# Mutating a nanobody against a DUF6950 protein

The target is a DUF6950 domain-containing protein from Enterobacteriaceae.

Target sequence: MLNQDYIKQALITDFINETVGHQFEYGKYDCNLQMVKLVDILTGSDHYQKLHNKYSCPKTGFALSKKEIGFTDTMSFINHYFDQEELPSFDNGNILVFSQKQRNKKTYHVALVYSGYALAVNGRGVYQMVPASMVEYESSWRIKPCQ

Starting nanobody, numbered sequentially along the chain: QVQLQESGGGLVAAGGSLRLSCAASGNISKLFYMGWYRQAPGKERELVASIVMDFFRLYADSVKGRFTISRDNAKNTVYLAMASLKPEDTAVYYCAADEPSSDSDGYVGVDTISYWGQGTQVTVSS

This is the structural model for those sequences.
């Protein structure tokens, strides 16, 4: 294991451990913000601190993201940082992507993968890890190699 | 203070389809979790499918690809569309619901779920 690889894995582990047990809350503990934090760990970007604690609903969160980090929607962020996998590997740092459609509007969501598990919100509104195989997802994505 | 009413169960031939409905009423504005469990005779109640926040959908491996959970928030109703039914899907199907909580561990399972329906029988004949 390379030193950089070990450091990134430790940071992801610490991030997951800090998230588990916290209530879902837009702008503090939400799926898009958690993905942004993961990308910061994996790529060395600084997006998370520009967004964290600065919005409280999806609409204002996407507006803030456009202003501060240049991304207006979830899929444009994903396509920039991740490559789609043909078969899910469930490796640490992967994401599972799925959508929800209401009134012909399609919204994308993500679940972060760790150790064969996926970071999800349970019925009490709390983040927990569930087996990744149980999650309904449409596609699986892996972080792009460093440029 | 939450009541759950299942409907749509019945007898169906193997390979057939069935759609269960669960309407929630009462103090429902905080329902965060809705799901379906099932219990066959002599077996423990097991998760079939659940939906959290209208977008996290989970399925037991035995039904993934055949069953679909969905939720209509305007009607406060969760559905289970069941296709390619097998005799081993025969069970009483229970609707489950829960709400956000700051309880110590936040775990959700059969023992911790706050609200259950009365159950609806699904029988798949060979």
């Amino acid at each position: 294991m390379l030193n950089q690889d070990y450091i990134k894995q430790a940071l992801i582990t610490d991030f997951i451990n800090e998230t588990v047990g916290h209530q879902f809350e837009y702008g503090k503990y939400d799926c898009n913000l958690q993905m942004v934090k993961l990308v910061d760990i994996l790529t060395g970007s600084d997006h998370y601190q520009k967004l964290h604690n600065k919005y409280s609903c999806p609409k204002t969160g996407f507006a803030l993201s456009k202003k501060e980090i240049g991304f207006t929607d979830t899929m444009s962020f994903i396509n920039h940082y991740f490559d789609q996998e043909e078969l899910p590997s469930f490796d640490n740092g992967n994401i599972l992507v799925f959508s929800q459609k209401q009134r012909n509007k399609k919204t994308y969501h993500v679940a972060l993968v760790y150790s064969g598990y996926a970071l999800a919100v349970n019925g009490r509104g709390v983040y927990q890890m569930v087996p990744a195989s149980m999650v309904e997802y449409e596609s699986s994505w892996r972080i792009k190699p460093c440029q | 203070q939450v009541q759950l009413q299942e409907s749509g169960g019945g007898l169906v031939a193997a390979g057939g389809s069935l759609r269960l409905s669960c309407a929630a009423s009462g103090n429902i504005s905080k329902l965060f979790y809705m799901g379906w469990y099932r219990q066959a005779p002599g077996k423990e109640r097991e998760l079939v499918a659940s939906i959290v926040m209208d977008f996290f959908r989970l399925y037991a491996d035995s039904v993934k690809g055949r069953f679909t959970i969905s939720r209509d928030n305007a009607k406060n109703t969760v559905y289970l569309a069941m296709a390619s039914l097998k005799p081993e899907d025969t069970a009483v199907y229970y609707c489950a619901a829960d709400e956000p909580s700051s309880d110590s561990d936040g775990y959700v399972g059969v023992d911790t779920i706050s609200y259950w329906g009365q159950g609806t029988q699904v029988t798949v004949s060979s």

All structures and changes in binding described here were predicted, not measured.

## 1. F56L

F56L, in the binder's CDR2, was predicted to be advantageous and became the best design so far. Phenylalanine had rested against target F98, A120 and V121, whereas leucine kept only F98. A smaller, more flexible hydrophobic side chain may fit these strands better despite touching less.

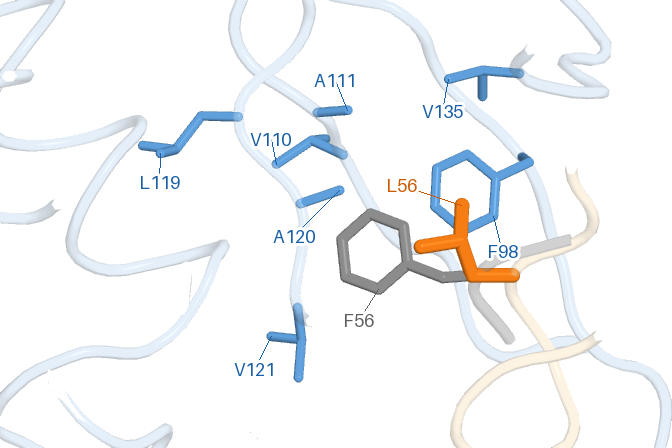
F56L, with the old side chain gray, the new one orange and target residues, including F98, A120 and V121, blue. In every panel, a dashed line is a polar contact in that particular model; a bond that most other predictions lack is treated as absent in the text.

## 2. I113K

I113K, in CDR3, ranked lower and was dropped. Isoleucine had grazed target R124, and lysine found no lasting partner. Binder G106 lost its backbone hydrogen bond to target N122, and binder V108 left target G123 and R124. A positive charge near the arginine may have unsettled the loop.

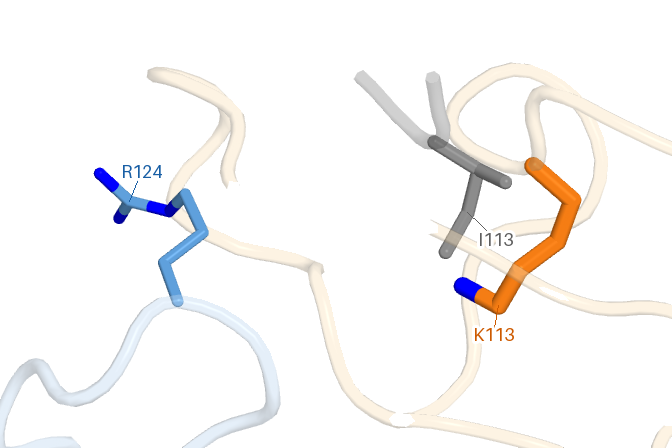
I113K beside target R124.

## 3. F32Y+Y33W+R57P

F32Y+Y33W+R57P gave a large predicted loss, and no reliable complex emerged. In CDR1, F32 and Y33 had covered target G125 and G123. In CDR2, R57 had held target E136 through a salt bridge and a backbone hydrogen bond. Proline lacks both charge and a backbone NH, making it a plausible but unproven culprit.

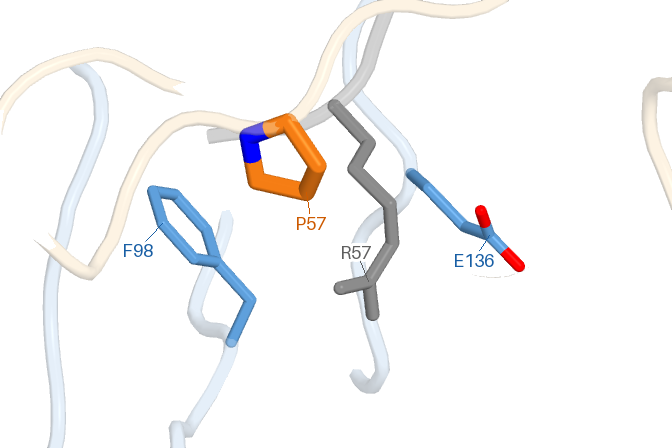
R57P with target F98 and E136.

## 4. Y59W

Y59W, in CDR2, underperformed in silico. Tryptophan kept the backbone pairing with target M134 and added a hydrogen bond to target E136. However, binder K64 and G106 lost hydrogen bonds to target V135 and N122, respectively, suggesting that the larger ring shifted the binder.

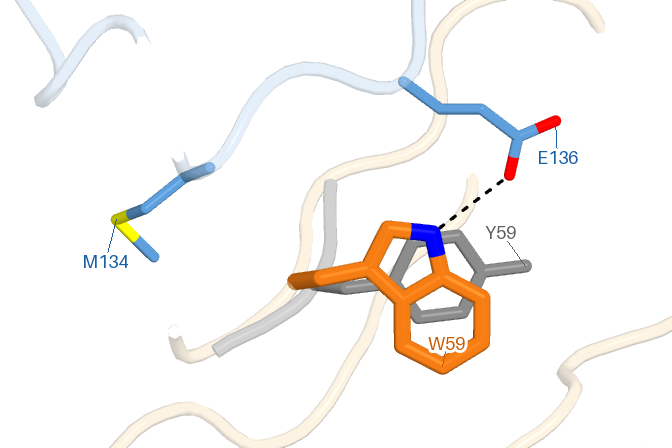
Y59W with target M134 and E136.

## 5. D54Y+L58I+S104T

D54Y+L58I+S104T sharply reduced predicted binding. In CDR2, Y54 gained a backbone hydrogen bond to target Q100, and I58 touched target M134 as well as V135. In CDR3, T104 lost serine's faint contact with target G21, while binder F32 came away from target G125. No single mutation could be blamed.

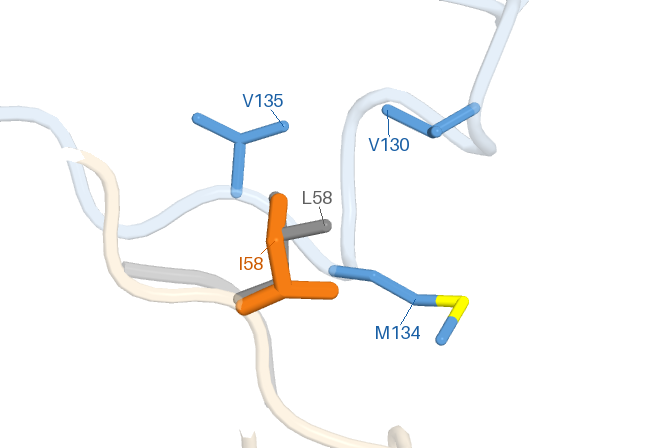
L58I with target V130, M134 and V135.

## 6. L58F

L58F was predicted to be highly damaging. Leucine had leaned on target V135, and phenylalanine also reached A120, V130 and M134. Although that patch is hydrophobic, a rigid ring may crowd it: more contact need not mean a better fit.

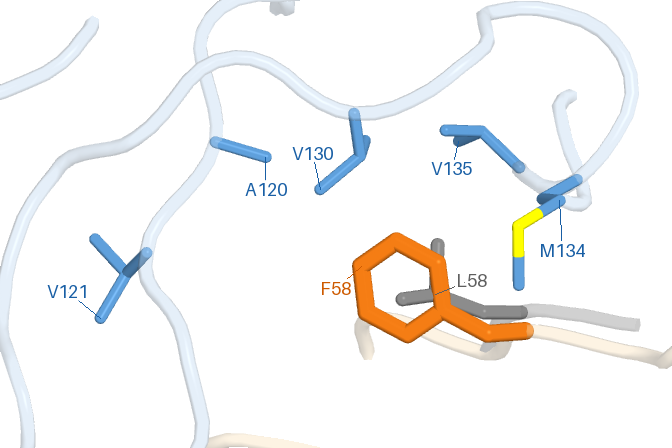
L58F among target A120, V121, V130, M134 and V135.

## 7. Y107E

Y107E, in CDR3, left predicted binding essentially unchanged and was not kept. Tyrosine had lain against target V20 and Q128, while glutamate merely brushed N122, R124 and Q128. The ring apparently contributed little.

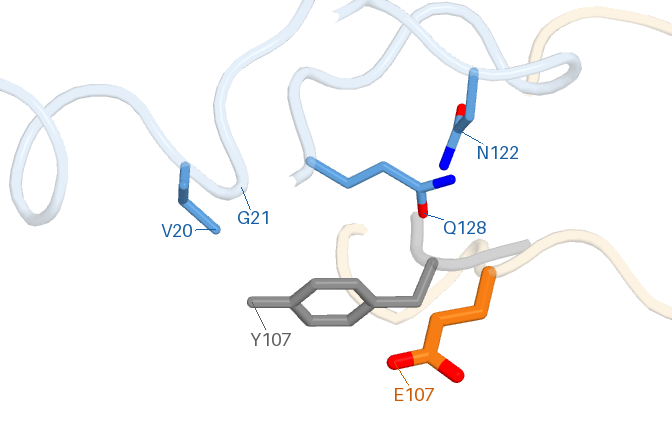
Y107E with target V20, G21, N122 and Q128.

## 8. V52K+F55L+T112S

V52K+F55L+T112S ranked far lower, and the binder could not be placed with confidence. In CDR2, V52 had sat against target V121 and N122, and F55 against target F98, Q100 and H109. In CDR3, T112 had made a backbone hydrogen bond to target R124. Burying lysine or losing the aromatic ring could each be costly.

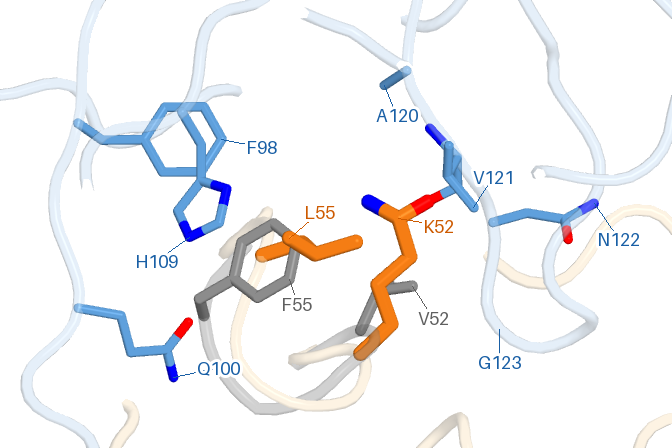
V52K+F55L with target F98, Q100, H109, V121 and N122.

## 9. E99K+S101T+Y107Q

E99K+S101T+Y107Q, all in CDR3, was predicted to be tolerated but was not adopted. Position 99 still skimmed target G123 and R124 despite the charge reversal. T101 turned a light contact with target R124 into packing and a backbone hydrogen bond, while Q107 left target V20 and only grazed Q128. These changes were either minor or offsetting.

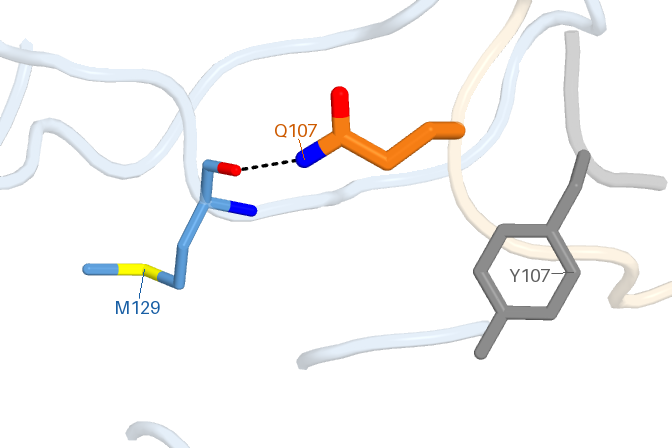
Y107Q near target M129, with the old binder laid onto the new pose.

## 10. L56F+L58V+Y107D

L56F+L58V+Y107D underperformed badly in silico, leaving no trustworthy complex. The mutations undid the favorable leucine beside target F98, shortened the side chain facing target V135 and removed the ring from target V20 and Q128. Since glutamate was tolerated at 107, the CDR2 changes seem the likelier causes.

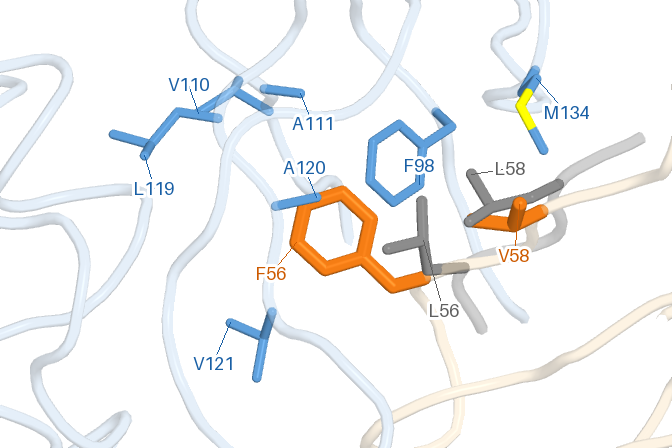
L56F+L58V with target F98, A120, V121 and M134.

## 11. L56N

L56N caused a large predicted loss, with no dependable placement of the binder. Asparagine resembles leucine in size but puts a polar amide beside target F98. Alongside variant 1, this suggests that the site needs hydrophobic character more than bulk.

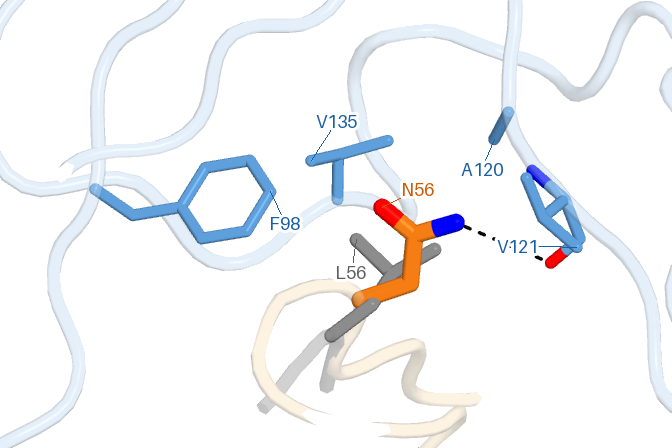
L56N with target F98, A120, V121 and V135.

## 12. Y33I+R57K+Y107I

Y33I+R57K+Y107I greatly reduced predicted binding. I33 still touched target G123, K57 preserved the interactions with target E136, and I107 made a backbone hydrogen bond to target Q128. Yet binder F32, G106 and T112 lost their holds on target G125, N122 and R124, respectively. The grip on that turn apparently loosened, through no identifiable single mutation.

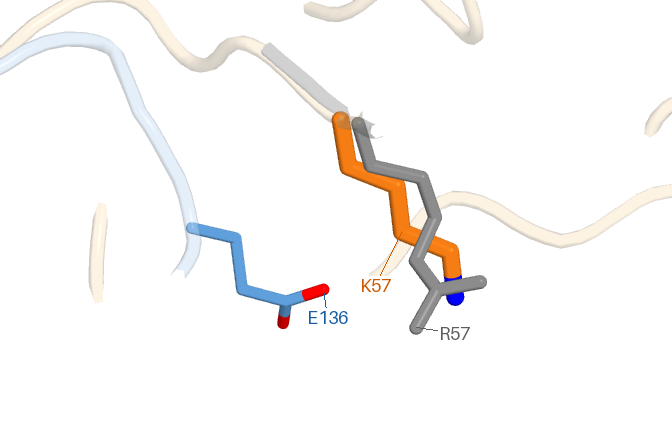
R57K beside target E136.

## 13. V52T

V52T was predicted to be severely damaging, and the binding mode became uncertain. Threonine keeps valine's shape but swaps a methyl for a hydroxyl. Against target V121 and N122, that group may be buried without a partner, which would also fit the result with lysine in variant 8.

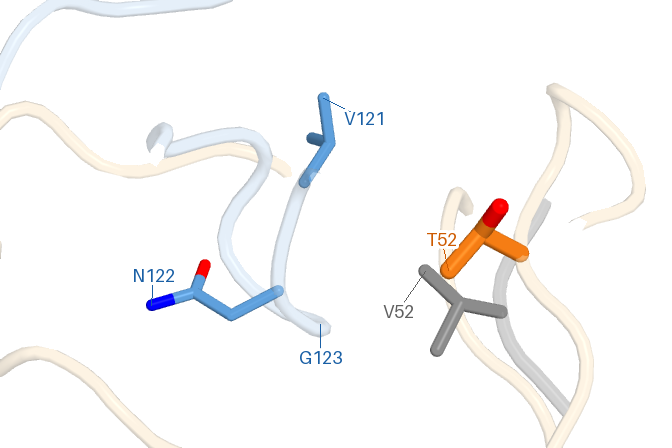
V52T with target V121, N122 and G123.

## 14. Y33W+R57N+P100D

Y33W+R57N+P100D ranked much lower. W33 added a backbone hydrogen bond to target G123, but binder F32 left target G125. N57 replaced the salt bridge to target E136 with a neutral hydrogen bond. In CDR3, D100 grazed only target R124, where proline had also brushed Q23 and G123. Lost charge pairing and a looser loop are both possible explanations.

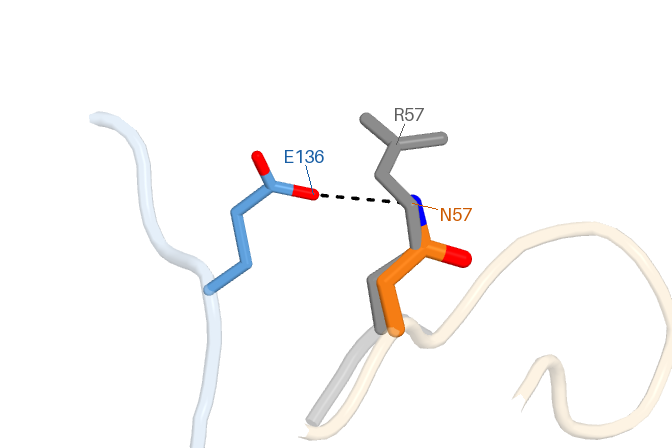
R57N beside target E136.

## 15. F32W+E99K+V108F

F32W+E99K+V108F outperformed in silico and became the best design so far. W32 kept target G125 and extended to F24, while K99 remained peripheral. In CDR3, F108 lost valine's steady contacts with target N122, G123 and R124. Binder S101 settled against target R124, and binder M53 left target V121. The new aromatic contact is an appealing explanation, but F32W was never tested alone.

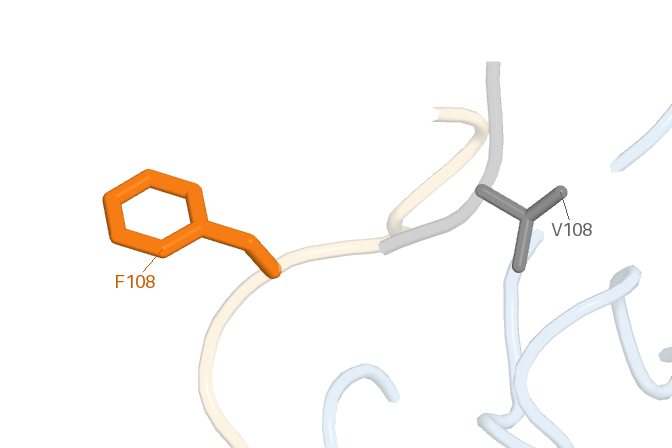
V108F, with the old binder laid onto the new pose and no target residue close enough to draw.

## 16. Y33N

Y33N brought a steep predicted loss. Asparagine still touched target G123 and hydrogen-bonded to its backbone, but binder S101 slipped off target R124. Tyrosine's flat ring may cover this glycine particularly well, since variants carrying isoleucine or tryptophan here also fared poorly, albeit with other mutations.

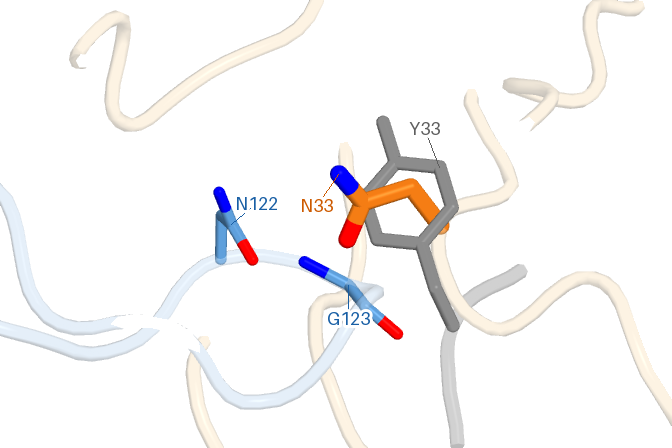
Y33N with target N122 and G123.

## 17. S114M

S114M, in CDR3, was predicted to be neutral and was set aside. Methionine lay against target R124, which serine had only brushed, and binder S101 gained a backbone hydrogen bond to target Q23. Neither addition yielded a clear benefit.

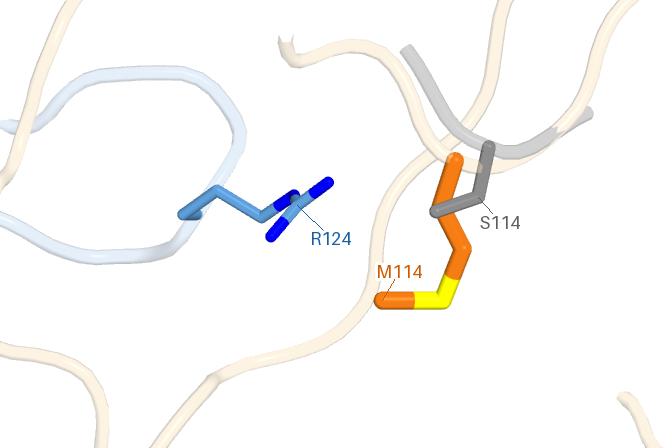
S114M beside target R124.

## 18. G109T

G109T, in CDR3, improved predicted binding and was carried forward. Neither residue touched the target consistently, but neighboring F108 now rested on target R124, while binder S101 lost its packing there. Threonine restricts the backbone more than glycine does, so it may have helped indirectly by shaping the loop.

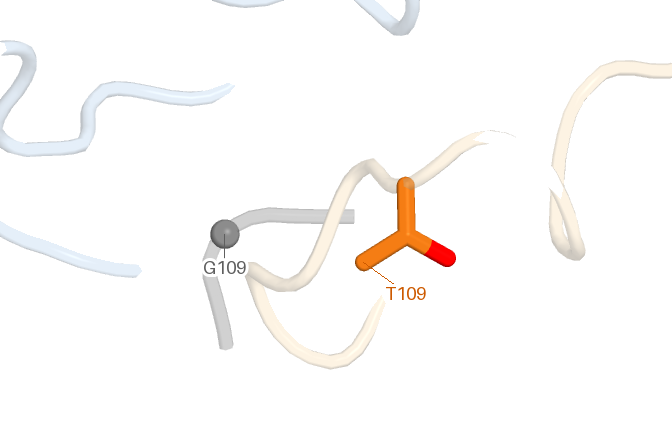
G109T, with the old binder laid onto the new pose and no target residue within drawing range.

## What the target wants

The best design overall carried F32W+F56L+E99K+V108F+G109T. It ranked far higher than the starting nanobody, with a confidently predicted interface.

Final sequence: QVQLQESGGGLVAAGGSLRLSCAASGNISKLWYMGWYRQAPGKERELVASIVMDFLRLYADSVKGRFTISRDNAKNTVYLAMASLKPEDTAVYYCAADKPSSDSDGYFTVDTISYWGQGTQVTVSS

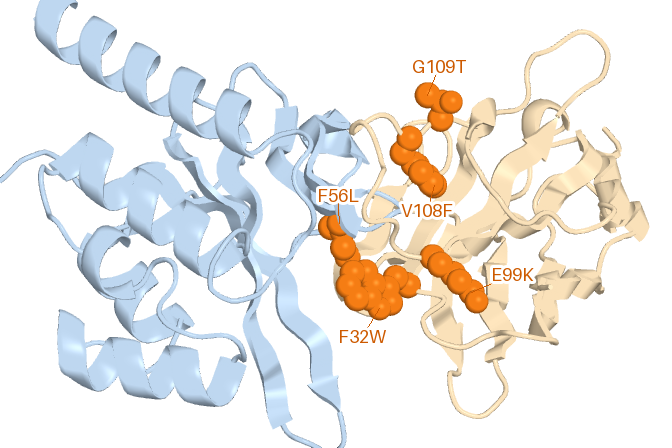
The final complex, with the target pale blue, the binder pale orange and the mutated side chains as orange spheres.

The predictions favor closely fitted hydrophobic side chains in CDR2: V52 against target V121 and N122, L56 against target F98, and L58 against target V130 and V135. They also support retaining binder F55 against target F98, Q100 and H109, and binder R57 and Y59 for their backbone pairing with target E136 and M134. The R57 salt bridge seems worth keeping, although neither position 55 nor 57 was mutated alone.

Around the target's N122–G125 turn, the favored design placed aromatic W32, Y33 and F108, with W32 also reaching target F24. Binder D98 formed a salt bridge to target R124, and S101, G106 and T112 anchored the turn through backbone hydrogen bonds. Threonine was preferred to glycine at binder position 109, while 99, 107 and 114 allowed some variation.

The predictions argue against polar replacements at binder positions 52 and 56, asparagine at 33, bulkier side chains at 56, 58 and 59, and lysine at 113, however many new contacts such a mutation appears to offer.